# Nanobody variants against a Pseudomonas YgiT-type zinc finger protein

A methionine on one of the target's helices was the landmark of this site, with side chains from the nanobody's framework and loops gathered around it. The target was a YgiT-type zinc finger protein from Pseudomonas, possibly a single domain of it, and the binder was a 118-residue VHH.

Target sequence: MNCLICVGVAERIQCHGPWEERDCPECGRYRVSDELLLTLMDQGQIFDVIKTRNWLESQRKEGVTPSIEVHEALLLL

Starting nanobody: QVQLQESGGGLVQAGGSLRLSCAASGYIDGIPVTGWYRQAPGKEREFVAAIFKNGKIKYADSVKGRFTISRDNAKNTVYLQMNSLKPEDTAVYYCAALHLDYTIKAYWGQGTQVTVSS

Folding the sequences together gives this model.
Amino acid sequence: MNCLICVGVAERIQCHGPWEERDCPECGRYRVSDELLLTLMDQGQIFDVIKTRNWLESQRKEGVTPSIEVHEALLLL
Amino acid sequence: QVQLQESGGGLVQAGGSLRLSCAASGYIDGIPVTGWYRQAPGKEREFVAAIFKNGKIKYADSVKGRFTISRDNAKNTVYLQMNSLKPEDTAVYYCAALHLDYTIKAYWGQGTQVTVSS
Repeated sequence: MNCLICVGVAERIQCHGPWEERDCPECGRYRVSDELLLTLMDQGQIFDVIKTRNWLESQRKEGVTPSIEVHEALLLL
Repeated sequence: QVQLQESGGGLVQAGGSLRLSCAASGYIDGIPVTGWYRQAPGKEREFVAAIFKNGKIKYADSVKGRFTISRDNAKNTVYLQMNSLKPEDTAVYYCAALHLDYTIKAYWGQGTQVTVSS
């Protein structure tokens, strides 16, 4: 399965909530909300990979998988 | 690269039904979401429905209960079953998908016209 951020090989984590979850060797473990995915599709936007990785690292806490919501997305102009 | 081709549009009377198809070709692995949008003349494009790779589905409120999105993985095709059609549903319907090529980004079909007469 591919990472939603950098498109590299990543492990898909099965989930039941309104998000997609991946464990990527480069980006770490994260969630991307279903609403953000729809927004990327609707607006034709793409992630800024480096800024997104830095943001994910800043959000990591013990036992908490960071989740990227629409208002938190760091995108290329 | 992925290519999306819509089919199934046409002219139908109010209360009738149509089924739209969106066939995906090319490198189709890793598409996390496929959806339908529509655009009526003089209006902004609006969301209609989406189906996620994990089977989750979302509908716009204006179509909920009347439209059904589905997927046939063997045919790499996403369908939009449109029942109880109203003149307000008249639009060009577009299929869209996110694709994971070198980056995650949206791909769009060319659209299919749906016209609902009174």

All structures and outcomes here were predicted by computation, and none was checked in the laboratory. Residues are numbered sequentially along each chain, not by an antibody scheme.

In the starting model, that methionine, M41, was surrounded by binder V33, Y37, A96, L98 and A106. CDR2 met the same helix at target D34, L37 and L38, while CDR3 extended toward the target's N-terminal loop and I46. Every swap below was made in the nanobody, and each variant was compared with the incumbent, the best design up to that point.

## 1. F52K+T103V

With F52K in CDR2 and T103V in CDR3, predicted binding was sharply reduced. Binder F52 had rested against target D34, L37 and L38, and binder T103 against target I46. The variant could not be placed reliably, so its contacts were unknown. Replacing a ring beside leucines with a charged chain was a plausible cause, but the two swaps could not be separated. The starting design remained the incumbent.

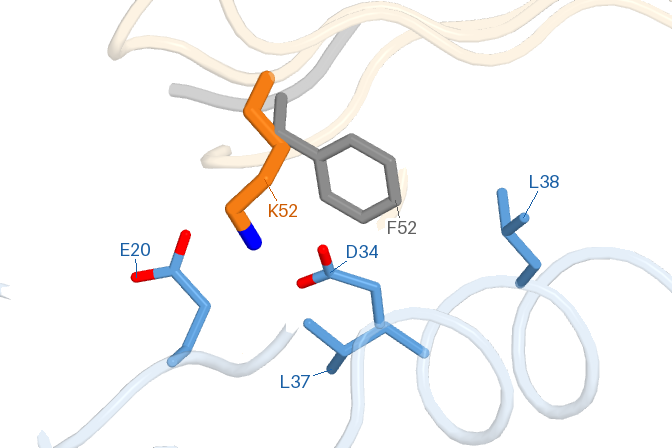
F52K overlaid on the earlier design's pose near target E20, D34, L37 and L38, with the old side chain in gray, the new one in orange and target residues in blue. These views use one predicted model apiece and draw its polar contacts as dashes; the description keeps to bonds found in a majority of the models.

## 2. F52E

F52E was predicted to be strongly deleterious, and it was discarded. Again no dependable binding geometry emerged. Glutamate would have removed the ring from target L37 and L38 and brought a negative charge near target D34 and E20. Since the lysine variant had also fared badly, loss of hydrophobic packing was the simpler shared explanation.

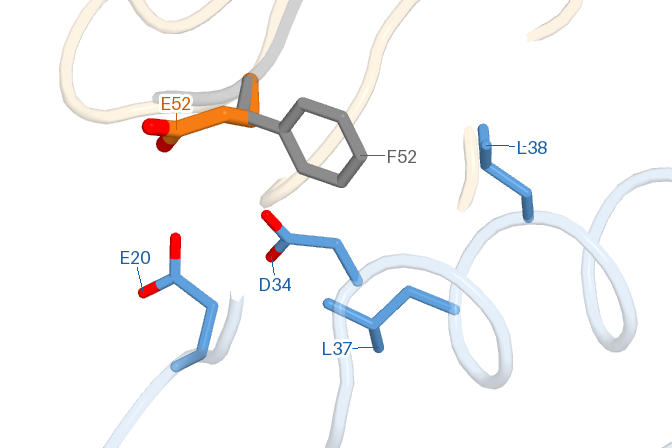
F52E overlaid on the earlier design's pose, with target E20, D34, L37 and L38.

## 3. L100Q

L100Q in CDR3 left predicted binding essentially unchanged. The leucine had leaned on target N2. Glutamine kept that contact, reached target V7 and hydrogen-bonded to the backbone of target N2 and C3. Those bonds may only have repaid the cost of taking an amide out of water. L100 stayed.

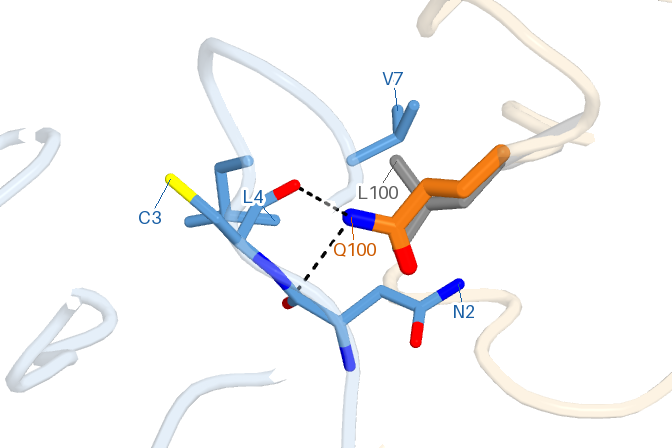
L100Q beside target N2, C3, L4 and V7.

## 4. K105L

K105L, also in CDR3, was predicted to be neutral. The lysine had only grazed target I46, whereas leucine settled against it. Although the two aliphatic side chains were chemically well matched, the closer contact brought no evident advantage, and the incumbent kept K105.

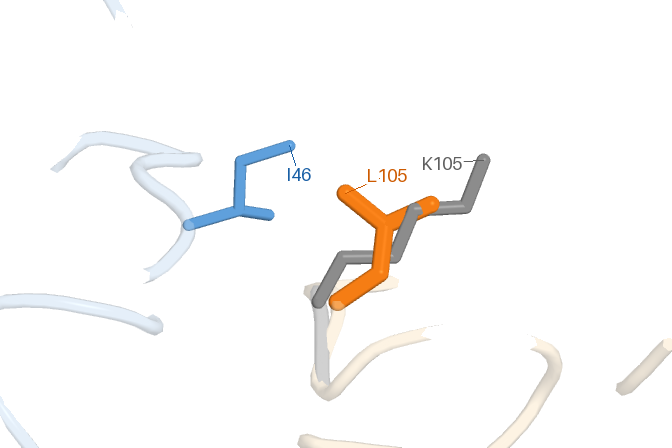
K105L next to target I46.

## 5. A50W

The CDR2 variant A50W was predicted to bind far worse and was dropped. The alanine had sat just within reach of target L38, and with tryptophan the complex could no longer be modelled with confidence. The likely reading was that the space facing the helix could hold a methyl group but not an indole.

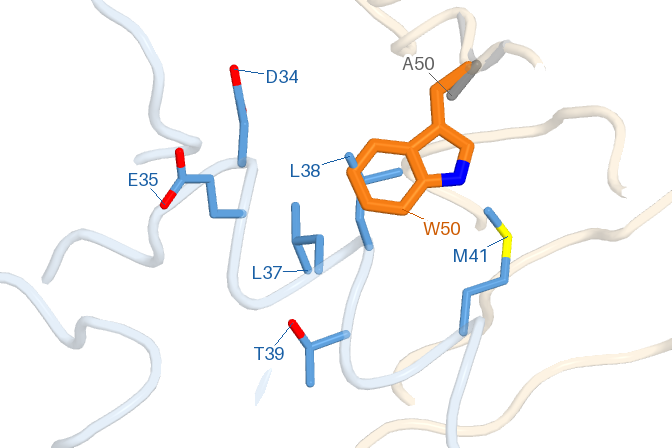
A50W overlaid on the earlier design's pose, with target D34, E35, L37, L38, T39 and M41.

## 6. K56R

K56R in CDR2 improved predicted binding. The lysine had formed a salt bridge with target D34 and hydrogen bonds to the backbone of target G17 and W19. Arginine retained the salt bridge but lay against target G17 and P18 in place of those bonds, and binder N54 lost its hydrogen bond to target E20.

The broad, flat guanidinium group may have covered the loop better while still supplying the charge, although the contacts alone did not make the gain obvious. This variant became the incumbent.

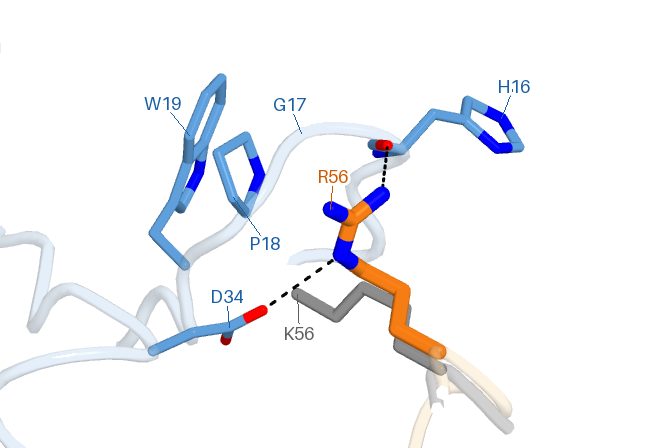
K56R among target H16, G17, P18, W19 and D34.

## 7. K58Y+D101G

The modelled interface improved with K58Y in CDR2 and D101G in CDR3. In the incumbent, binder K58 had paired with target E35 and touched target L38. Tyrosine instead lay against target D34 and hydrogen-bonded to it. Position 101 stayed marginal, with aspartate skimming target V7 and glycine skimming N2 and V7.

Elsewhere, binder F47 gained contact with target L38, binder I104 reached target I5, and the backbone of binder L100 bonded to target N2. Binder R56, L98 and T103 lost their packing against target P18, L40 and I46, respectively. The tyrosine's fit, a more flexible CDR3 or the removal of an acid near an acidic target could each have helped. Neither swap was tested alone, and both were carried forward.

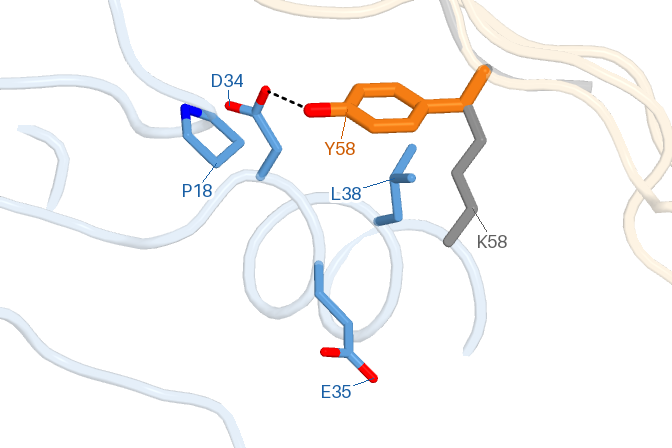
K58Y with target P18, D34, E35 and L38.

## 8. F52W

F52W underperformed badly in silico. Like phenylalanine, tryptophan contacted target D34, L37 and L38, and it also reached E20. Binder Y37 gained a hydrogen bond to the backbone of target L38, but binder L100 and I104 lost their packing against target N2 and I5.

The larger ring may have shifted the nanobody's seating. Together with the charged variants, this suggested that position 52 needed both hydrophobicity and the right size. F52 was retained.

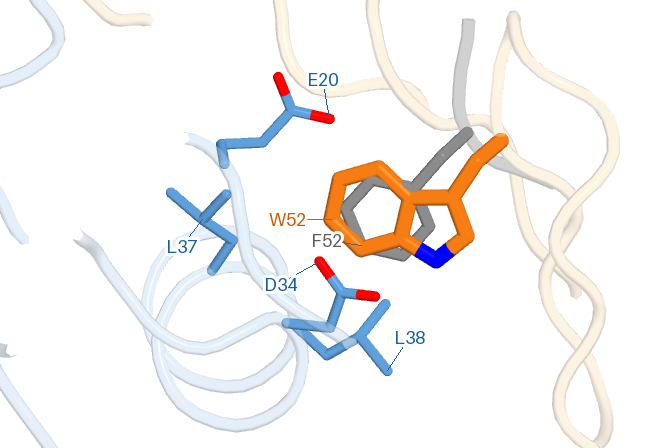
F52W against target E20, D34, L37 and L38.

## 9. N54S+G101Y

Combining N54S in CDR2 with G101Y in CDR3 made no appreciable difference to predicted binding. Binder N54 had been in loose contact with target R12, C15 and E20, and serine formed a hydrogen bond to E20. Tyrosine at 101 merely brushed target V7.

Binder L98, T103 and I104 gained contact with target L40, I46 and F47, respectively, while the contacts of binder F47, L100 and I104 gained in variant 7 disappeared. The changes appeared to balance, and neither swap was kept.

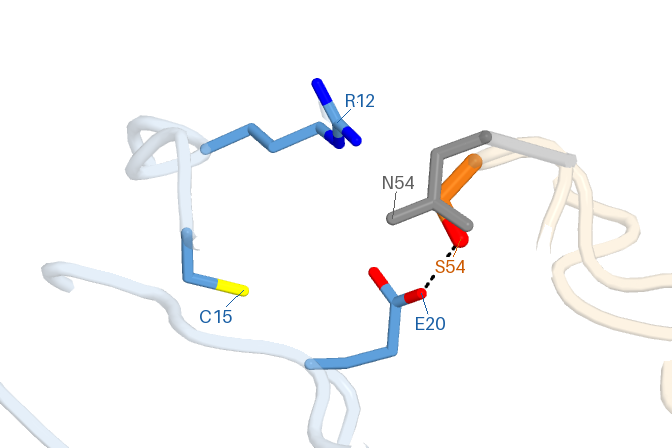
N54S near target R12, C15 and E20.

## 10. R56Y

Predicted binding was reduced by R56Y. In the incumbent's model, the arginine by now formed salt bridges with target E20 and D34 and a hydrogen bond to the backbone of target W19. Tyrosine gave these up, lying against target G17 and P18 and bonding to the backbone of H16.

Binder N54 picked up a hydrogen bond to target D34, but binder L100, I104 and W108 lost packing contacts. A neutral ring was probably a poor substitute for a cation between acidic side chains, and R56 stayed.

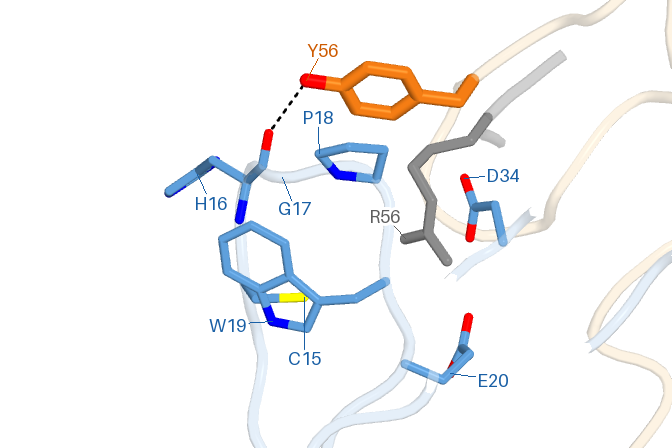
R56Y with target H16, G17, P18, W19, E20 and D34.

## 11. L98P

The CDR3 swap L98P was neutral in silico. Proline maintained the leucine's contact with target M41. Binder Y27 and P32 in CDR1 engaged target N2 and L4, while binder L100 let go of target N2 and binder F47 of target L38. A compact nonpolar residue seemed sufficient beside the methionine, but with no net gain the incumbent kept L98.

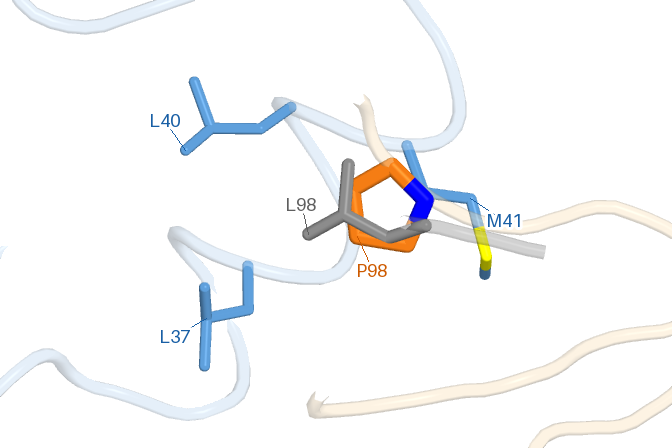
L98P beside target L37, L40 and M41.

## 12. R56F

R56F was predicted to bind worse than the incumbent and was set aside. Phenylalanine rested on target G17 and P18, as tyrosine had, without arginine's salt bridges or backbone hydrogen bond. Binder N54 again bonded to target D34, and CDR3 lost contacts with target N2 and I5. The two aromatic variants together suggested that covering this loop did not compensate for losing the positive charge.

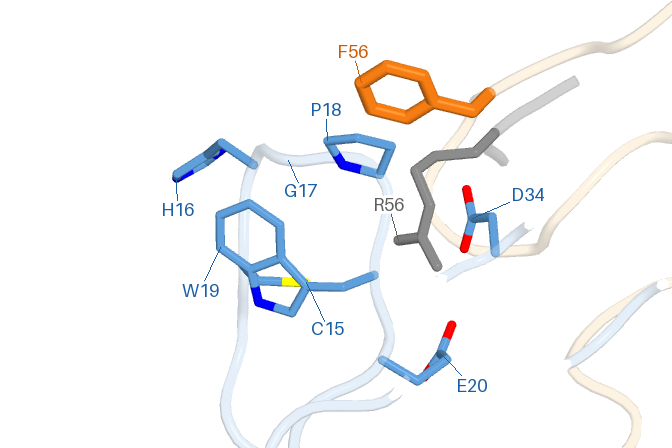
R56F with target G17, P18, W19, E20 and D34.

## 13. F52W+L98N

With F52W in CDR2 and L98N in CDR3, the modelled interface deteriorated severely, and both swaps were rejected. The original side chains had covered the target helix, F52 at D34, L37 and L38, and L98 at M41. No trustworthy placement was found for the variant. A polar amide might have suited the methionine poorly, but F52W had already been very damaging alone, so the effect of L98N remained unknown.

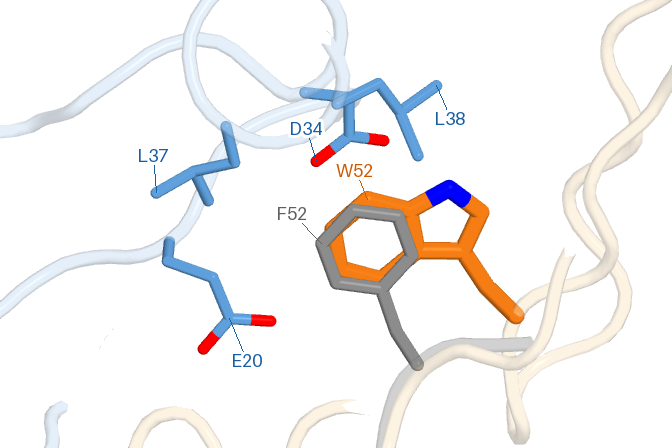
F52W overlaid on the earlier design's pose, with target E20, D34, L37 and L38.

## 14. P32L

P32L in CDR1 was predicted to be beneficial. The proline had no consistent target contact in the incumbent, and leucine made only light contact with target L4 and R22. Binder Y37 gained a hydrogen bond to the backbone of target L38, while binder I104 left target L4 and I5 and the backbone of binder L100 lost its bond to target N2.

These contacts did not readily explain the gain. Leucine may have suited the nonpolar surroundings of target L4, or allowed CDR1 to settle differently. The variant became the incumbent.

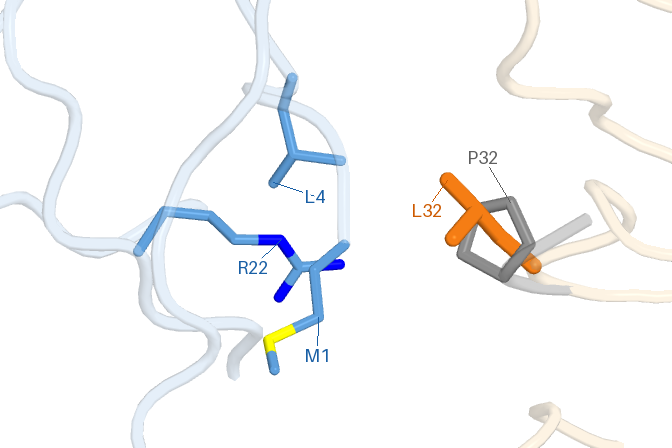
P32L near target M1, L4 and R22.

## 15. T103Y

Predicted binding was about the same after T103Y in CDR3. Threonine and tyrosine both made only glancing contact with target V7, so the larger ring apparently found little additional surface to cover. T103 was retained.

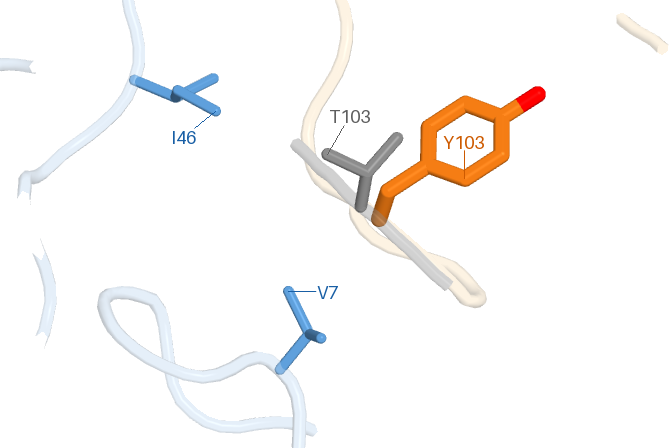
T103Y with target V7 and I46.

## 16. L32D

L32D in CDR1 greatly reduced predicted binding. Where leucine had lightly touched target L4 and R22, aspartate formed a salt bridge with R22 but also came close to the like charge of target E20. Binder I104 regained target L4, and binder L100 exchanged its packing against target N2 for a backbone hydrogen bond. Repulsion and the cost of desolvating a carboxylate probably outweighed the salt bridge. L32 stayed.

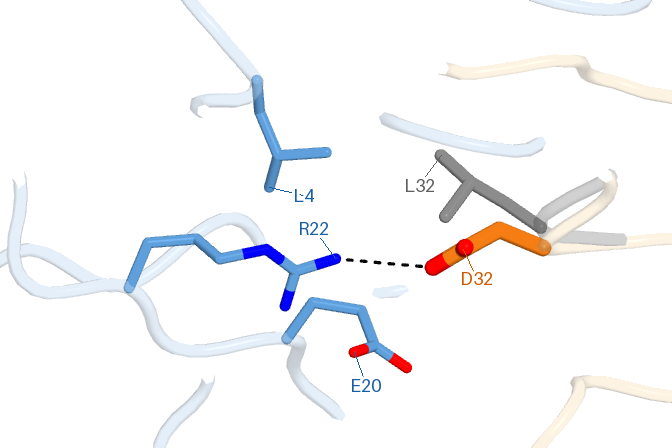
L32D among target L4, E20 and R22.

## The best design and what the target favored

The best design was variant 14, carrying P32L+K56R+K58Y+D101G. It far outperformed the starting nanobody in silico, and its interface was modelled with confidence.

Final nanobody: QVQLQESGGGLVQAGGSLRLSCAASGYIDGILVTGWYRQAPGKEREFVAAIFKNGRIYYADSVKGRFTISRDNAKNTVYLQMNSLKPEDTAVYYCAALHLGYTIKAYWGQGTQVTVSS

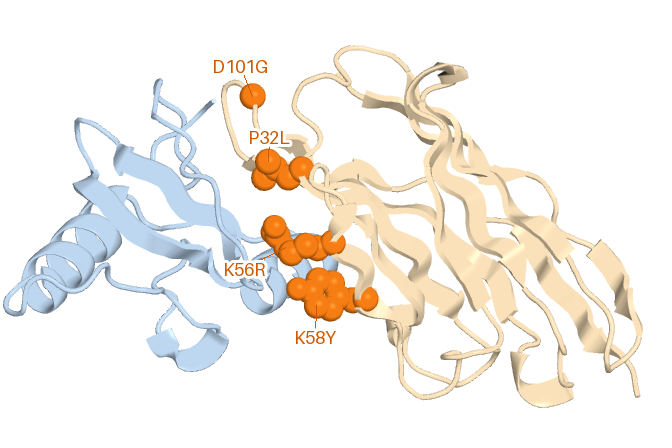
The whole final complex, with the target in pale blue, the binder in pale orange and the side chains that differ from the start as orange spheres.

The predictions favored a closely fitted, largely nonpolar cover for the target helix. Binder V33, Y37, A96, L98 and A106 enclosed target M41, while binder F47, A50 and F52 met target L38, with F52 also covering D34 and L37. Phenylalanine was the best residue tried at 52, alanine was strongly preferred to tryptophan at 50, and proline could stand in for leucine at 98.

Around that core, the models favored cations and hydrogen-bond donors facing the target's acids. Arginine at 56 bridged target E20 and D34 and was preferred to lysine or an aromatic ring. Binder Y58 also bonded to D34, although its benefit was seen only together with D101G. Framework R45, never varied, paired with target D42. At binder position 32, leucine was preferred to proline, while the swaps at 100, 103 and 105 offered little on their own.

The predictions argued against charge or extra bulk at 52, a large ring at 50, loss of the cation at 56, and an acid at 32 near target E20.